Interviewer: What surface does this binder cover?

Designer: A sheet and its bordering loops on protoporphyrinogen oxidase from Sporosarcina, where hydrophobic side chains lie among acidic ones. All structures and binding outcomes here are computed, not measured.

Interviewer: The target sequence is: MSTVTIKTIEVCVKETEETVRFADEHFLQEPISYLKSNIAEFLFVESPDFDEIKVDSLALEVDDIFKTYMALFGLQGKKKEAETIRTFIEEKLQHNLNGFSISFSDNEGFWELNVPFDSLKGFDETMSIQDALQLLYEALVGLHEVRANN

The starting minibinder, our first parent sequence, is: SFFLGPKEVFRRNRRLLTDYRETFKYIQEKYGVTLEDVANEPGVSSFDEIIDLLVKKVKERGFELSEKALELIERFYKSRNQ

Backbone model:
């Protein structure tokens, strides 16, 4: 699996969605627990590698009630893929106590996902943001592969 | 981008997450039902399945859902269906 290319990371305020700053080169080396320490923020991540797997961008945050590391994203796909997507997510998340959401937007014709990525095998909140994004990207590549086989 | 706007999809995703979180928090504080009370159910559960399990547990313990609980649950399901 190749290393995911990160184009931009915006640090944003959850309440206003305003961008506080664009992350610099050192930010990728910060621990992913940055999000738990800065619970009012979310990361808005763009990558050219997301196009091939039908993901537009990722929003990463920590939920302020359950303290779960959540990935929020859109996924281009068809409504008929519901079972394939759900089954893959359930297998990847194992015993997720905080739940997930997948829903199809009939009006816009794409999937909307809220996924607790701290339930992915290999997650550790001391890992770098770069490594957490790589872990999540590899899971999303896996989702794309099972969708291609159906 | 094939989505609405750069951050528009995340508003709906976050709204759903927020409604889930607030409903769960209210049920837990009001009735003492926790995620651990329902965690022994088989498999991974989605937000709506977890809310359904919590409501079931509240009723099993002999409580009726308050007007506020019903309002929060209704709001969550409206967000889920948008």
């Amino acid at each position: 699996m190749s290393t995911v290319t990160i184009k931009t990371i915006e640090v944003c305020v959850k309440e206003t969605e305003e961008t506080v700053r664009f992350a610099d080169e050192h930010f990728l080396q910060e621990p992913i627990s940055y999000l738990k320490s800065n619970i009012a923020e979310f990361l808005f991540v763009e990558s050219p590698d997301f196009d091939e797997i039908k993901v537009d961008s990722l929003a990463l945050e920590v939920d302020d009630i359950f303290k779960t590391y959540m990935a929020l994203f859109g996924l281009q796909g068809k409504k008929k893929e519901a079972e394939t997507i759900r089954t893959f997510i359930e297998e990847k998340l194992q015993h997720n106590l905080n739940g997930f959401s997948i829903s199809f937007s009939d009006n816009e014709g794409f999937w909307e996902l809220n996924v607790p990525f701290d339930s992915l095998k290999g997650f550790d909140e001391t890992m770098s943001i770069q490594d957490a994004l790589q872990l999540l990207y590899e899971a999303l590549v896996g989702l794309h592969e099972v969708r291609a086989n159906n | 981008s094939f989505f609405l706007g750069p951050k528009e999809v995340f508003r709906r995703n976050r709204r759903l997450l927020t409604d889930y979180r607030e409903t769960f928090k209210y049920i837990q504080e009001k009735y003492g039902v926790t995620l651990e009370d329902v965690a022994n159910e088989p498999g991974v559960s989605s937000f709506d399945e977890i809310i359904d399990l919590l409501v079931k547990k509240v009723k099993e313990r002999g409580f009726e859902l308050s007007e506020k609980a019903l309002e929060l649950i209704e709001r969550f399901y409206k967000s889920r269906n948008q």

Would K7H raise or lower binding?

Designer: Neither, most likely. In the binder's opening loop, K7 forms a salt bridge with target E10, hydrogen-bonds to T19 and rests against F44. Histidine only grazes target D56 and F110, so the lysine's contacts seem dispensable. The parent keeps K7.

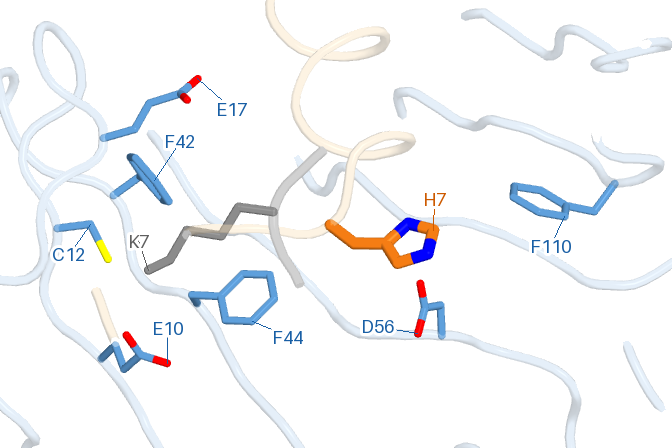
K7H near target E10, F44, D56 and F110, with the old side chain gray, the new one orange and target residues blue. Here and below, any dashes link polar atoms that lie close in one sampled model; the text counts only contacts that most of the models share.

Interviewer: Would swapping to the R11N variant improve our hit?

Designer: No, it is predicted to be a lateral change, so R11 stays. Asparagine in this first-helix position still touches target E17 but loses the salt bridge, which apparently adds little.

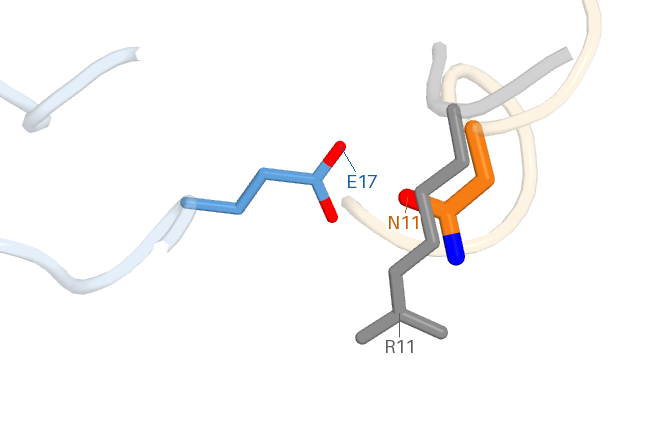
R11N beside target E17.

Interviewer: Should L17R go into affinity maturation?

Designer: No, it is predicted to undermine binding severely. L17, on the first helix, sits against target M70. The arginine variant cannot be placed reliably, so I can only infer that burying a charge at this hydrophobic spot is costly.

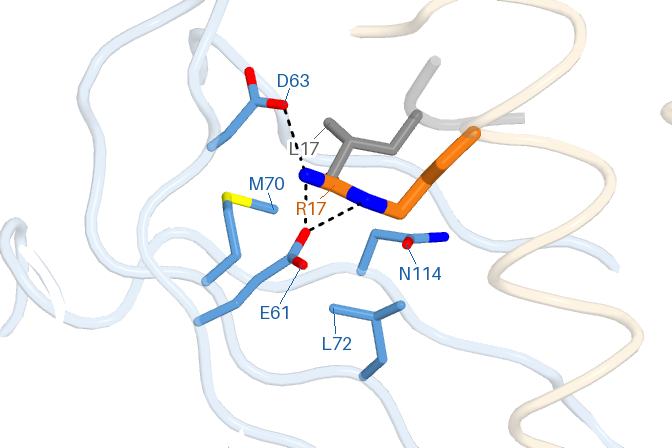
L17R with target M70, L72 and N114.

Interviewer: Should I expect F10Y to boost binding?

Designer: Yes, a large boost is predicted, and this becomes the parent sequence. The ring, on the first helix, keeps its contacts with target A59 and L72 and adds E17 and F42, while the new hydroxyl hydrogen-bonds to target E61. Tyrosine probably suits a hydrophobic patch with an acid at its edge.

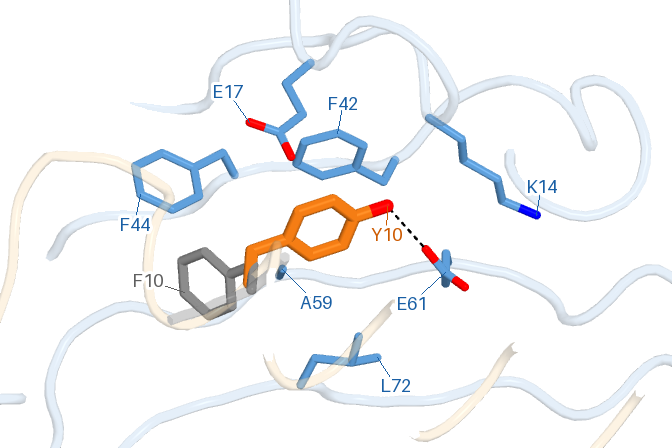
F10Y among target F42, A59, E61 and L72.

Interviewer: Does R12H+F47L compromise recognition?

Designer: Yes, in the predictions. Histidine on the first helix still reaches target E112 but loses arginine's salt bridges to E108 and E112. On the second helix, leucine keeps the backbone hydrogen bond to target F100 but loses the ring's packing against F100 and N114. Either loss could matter.

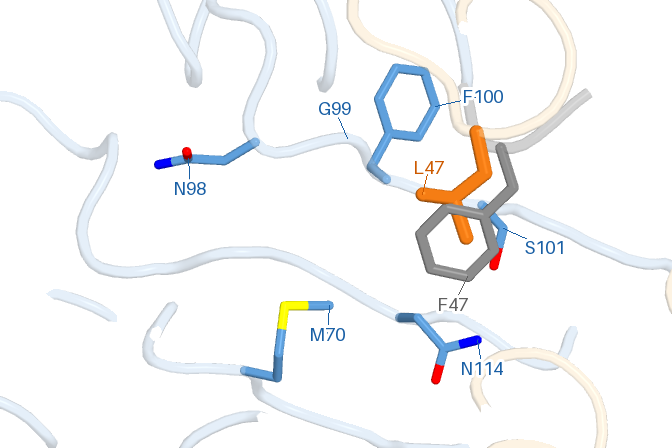
F47L beside target G99, F100, S101 and N114.

Interviewer: After F3K+E49N, how well does it bind?

Designer: Less well, by prediction. In the opening loop, F3 lies against target D56, G74, L75, Q76 and F110. Lysine keeps only D56, forming a salt bridge. E49N, on the second helix, removes a charge close to target E90. Both look electrostatically sensible, so the lost aromatic packing may outweigh them.

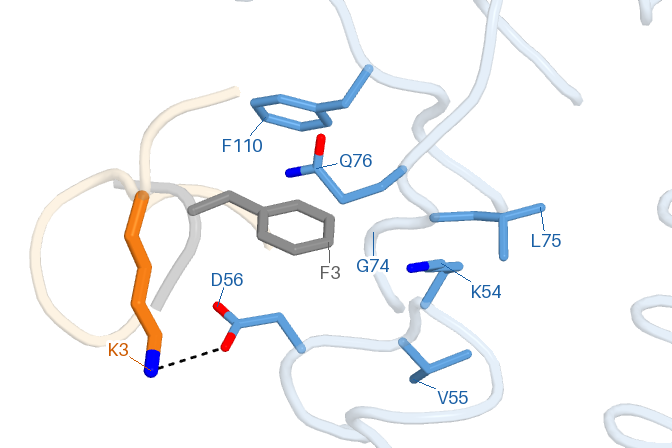
F3K near target D56, L75 and F110.

Interviewer: Would F3E+R12E raise or lower binding?

Designer: It is expected to lower it. E3 finds no lasting contact, and E12 faces target E108 and E112 with repulsion replacing attraction. Binder F2 moves onto part of the vacated patch, apparently without making up the difference.

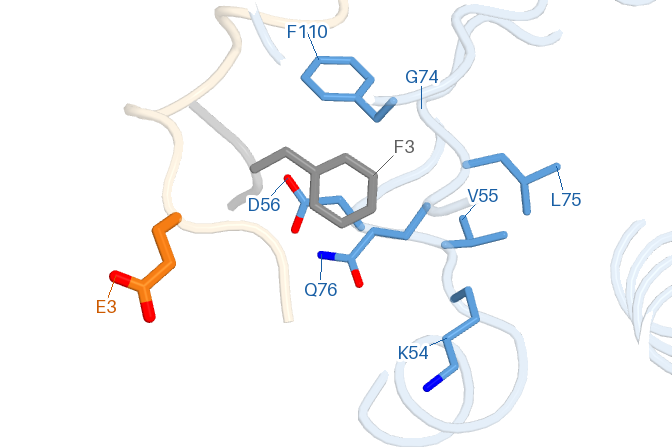
F3E near target D56, G74 and F110.

Interviewer: Would the R11T+L35W variant improve on the parent sequence?

Designer: No, a setback is predicted. Threonine trades the salt bridge with target E17 for a hydrogen bond, while tryptophan, in a binder loop, meets target L97 as leucine does. Since R11N loses that bridge harmlessly, I suspect tryptophan's bulk or threonine's poor fit in helices, but the contacts don't settle it.

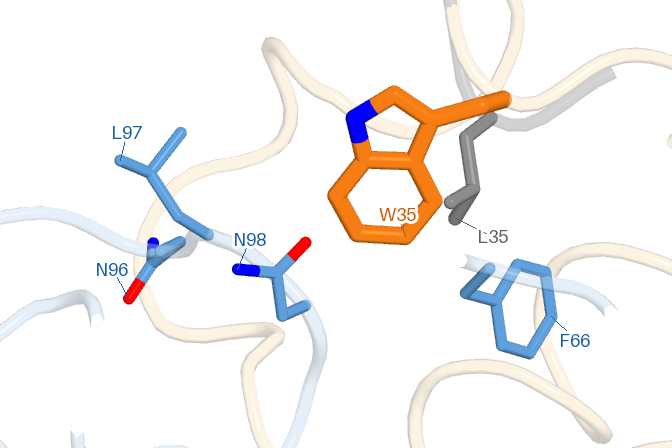
L35W beside target N96, L97 and N98.

Interviewer: Does F3G+R12P belong in affinity maturation?

Designer: No, it weakens predicted binding. Glycine removes the ring and only brushes target D56. Proline gives up both salt bridges, scarcely reaches target E112 and may distort the first helix. The binder also shifts on the target.

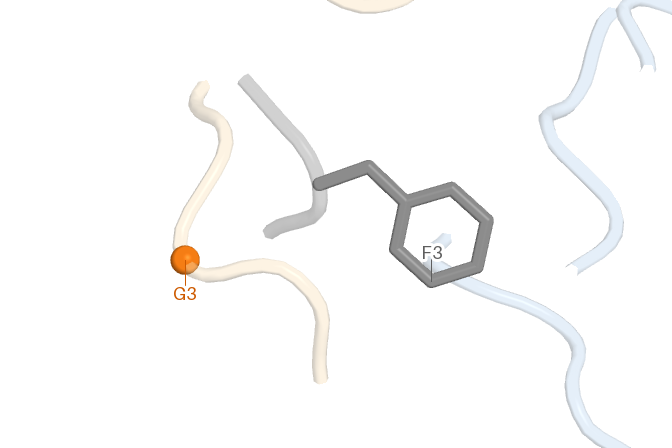
F3G, with the old binder laid onto the new pose and no target residue close enough to draw.

Interviewer: Should I expect a boost from V9Q+R12L?

Designer: No, expect a decline. On the first helix, glutamine keeps valine's contacts with target F73 and F110 and adds S57 and G74. Leucine touches target F110 and E112 but cannot pair with the acids. Lost charge pairing may be the cost, or else a polar group against aromatic rings.

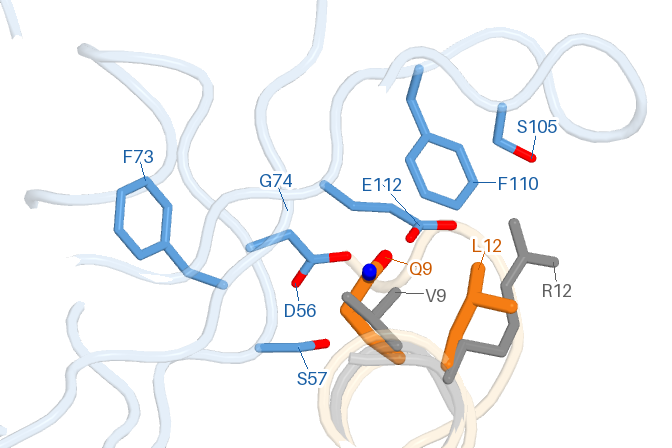
V9Q+R12L with target F73, F110 and E112.

Interviewer: Does F2Y+K7N compromise recognition?

Designer: Yes, modelled recognition suffers. Binder position 2 leaves target F44 and E46 and merely skims E108 and F110, while N7 holds no stable contact. Because K7H is tolerated, losing lysine's contacts is an incomplete explanation; rearrangement of the opening loop may contribute.

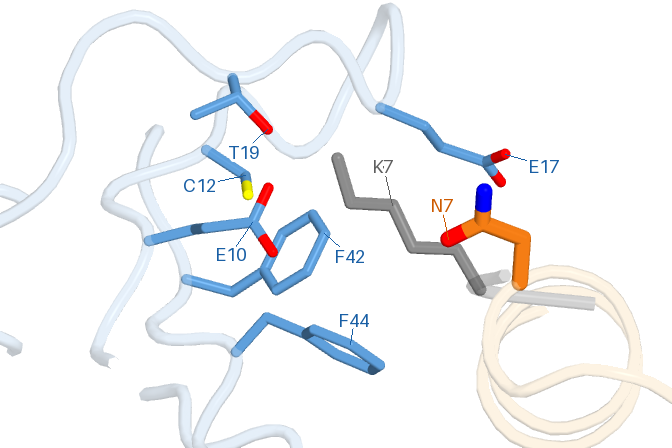
K7N near target E10, E17, T19 and F44.

Interviewer: How well does it bind after V44M+F47Y?

Designer: Less well than the parent, by prediction. Binder loop position 44 moves from target L93 and F100 to L97. Y47 keeps phenylalanine's contacts, though its hydroxyl may be poorly accommodated. The contacts single out neither edit.

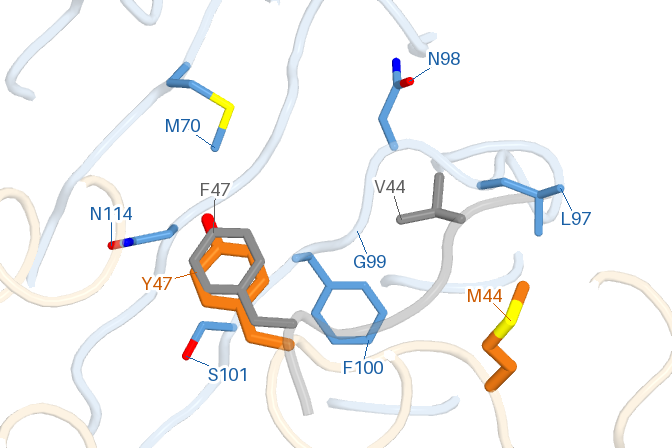
V44M+F47Y with target L97, F100 and N114.

Interviewer: Would R21S+S46T raise or lower binding?

Designer: Raise it, the predictions say, and both edits join the parent sequence. On the first helix, serine replaces salt bridges to target D63 and D64 with a hydrogen bond to D63, still touching I65 and F66. In the binder's loop, T46 meets target F100 as serine does. A compact residue at 21 may fit the target loop better, but neither edit is isolated.

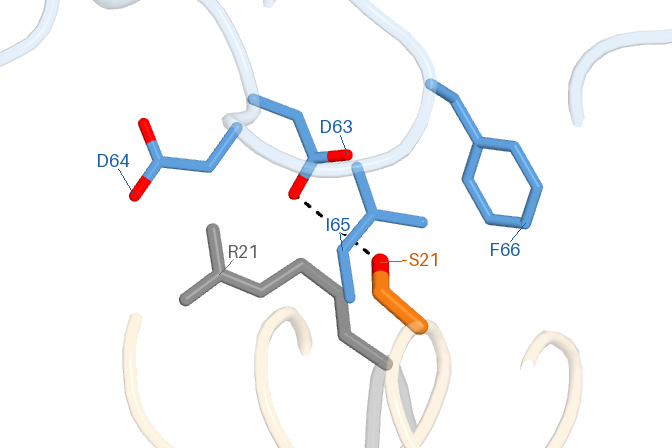
R21S beside target D63, D64, I65 and F66.

Interviewer: Would swapping to V44Y improve our hit?

Designer: No, the computed change is lateral, so the parent stands. V44 has no persistent target contact in this parent, and tyrosine only brushes target N96, probably too lightly to matter.

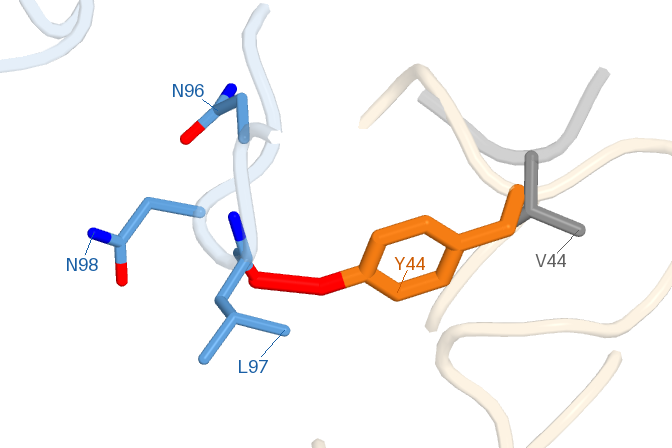
V44Y near target N96, L97 and N98.

Interviewer: Should F24V+V44Y go into affinity maturation?

Designer: Yes, it is predicted to boost binding, and both edits are carried forward. V24, on the first helix, retains the contact with target F66. Y44 now lies against target L97 and hydrogen-bonds to its backbone. As V44Y alone is neutral, F24V makes the difference, by itself or in combination; perhaps the smaller side chain lets the tyrosine settle.

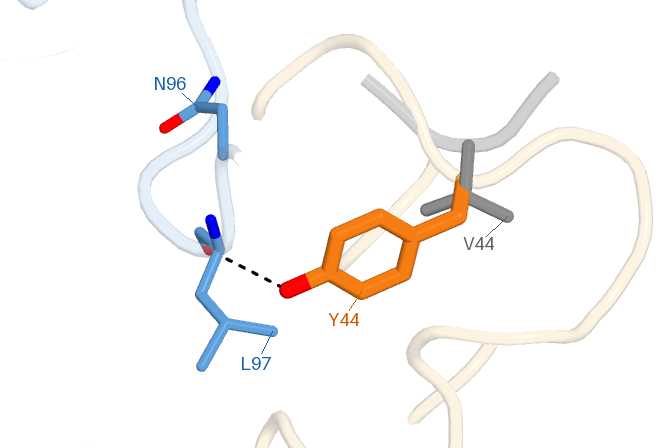
V44Y beside target N96 and L97.

Interviewer: Should I expect N13Y+F47L to boost binding?

Designer: No, expect a steep decline. From the first helix, N13 hydrogen-bonds to the target backbone at F73 and L113. Tyrosine touches the sheet but loses those bonds, and L47 loses contact with target N114. The two edits may together weaken the same region.

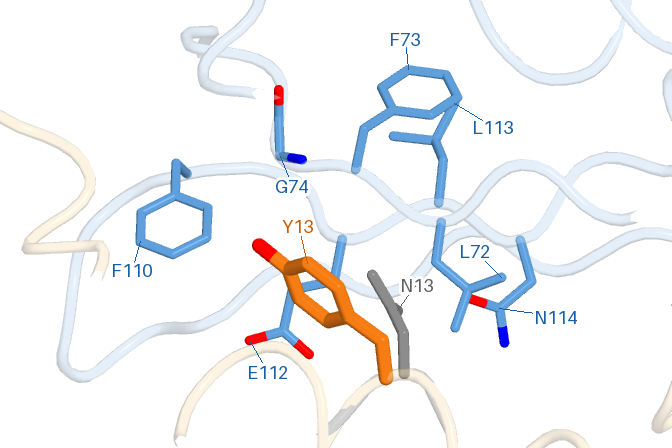
N13Y among target L72, F73, L113 and N114.

Interviewer: Does S45A compromise recognition?

Designer: No, predicted recognition is unaffected, and the parent keeps S45. Alanine loses a hydrogen bond to target E90, but this loop position retains its backbone pairing with target F100, which needs no hydroxyl.

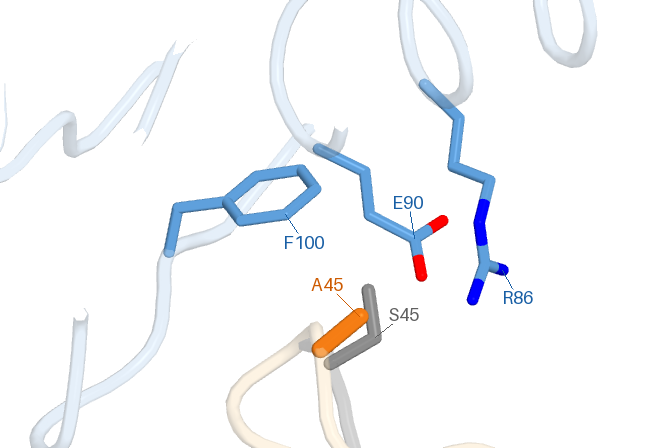
S45A near target R86, E90 and F100.

Interviewer: After N13W, how well does it bind?

Designer: It is expected to bind less well. Tryptophan spreads over target L72, F73, G74 and E112 but loses the hydrogen bonds to F73, L113 and N114. This single edit suggests that bulk cannot replace asparagine's polar fit.

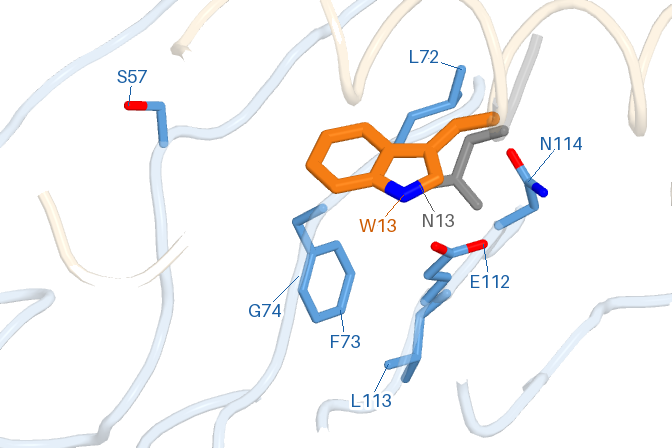
N13W among target L72, F73, G74 and L113.

Interviewer: Which variant ranks highest overall?

Designer: F10Y+R21S+F24V+V44Y+S46T, which has a confidently modelled interface and is predicted to bind far better than the start. Its sequence is: SFFLGPKEVYRRNRRLLTDYSETVKYIQEKYGVTLEDVANEPGYSTFDEIIDLLVKKVKERGFELSEKALELIERFYKSRNQ

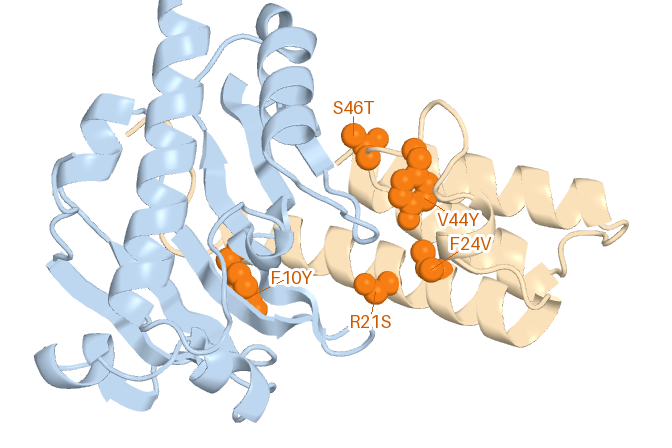
The final complex, with the target pale blue, the binder pale orange and side chains that differ from the start as orange spheres.

Interviewer: What does this target want from a binder?

Designer: On the sheet, the predictions favor binder Y10 for packing plus a hydrogen bond, N13 for bonding to the target backbone, and hydrophobic L17. Single edits support those three. Paired edits suggest, less firmly, keeping phenylalanine at 3 and 47 and arginine at 12, facing target E108 and E112. Along the target's loops, they favor small S21 together with T46, and V24 together with Y44.

Binder positions 7, 11 and 45 each tolerate a substitution that removes a polar contact, so not every salt bridge or hydrogen bond needs preserving. The predictions argue against arginine at 17, large aromatics at 13, and variants that strip the ring from 3 or the positive charge from 12.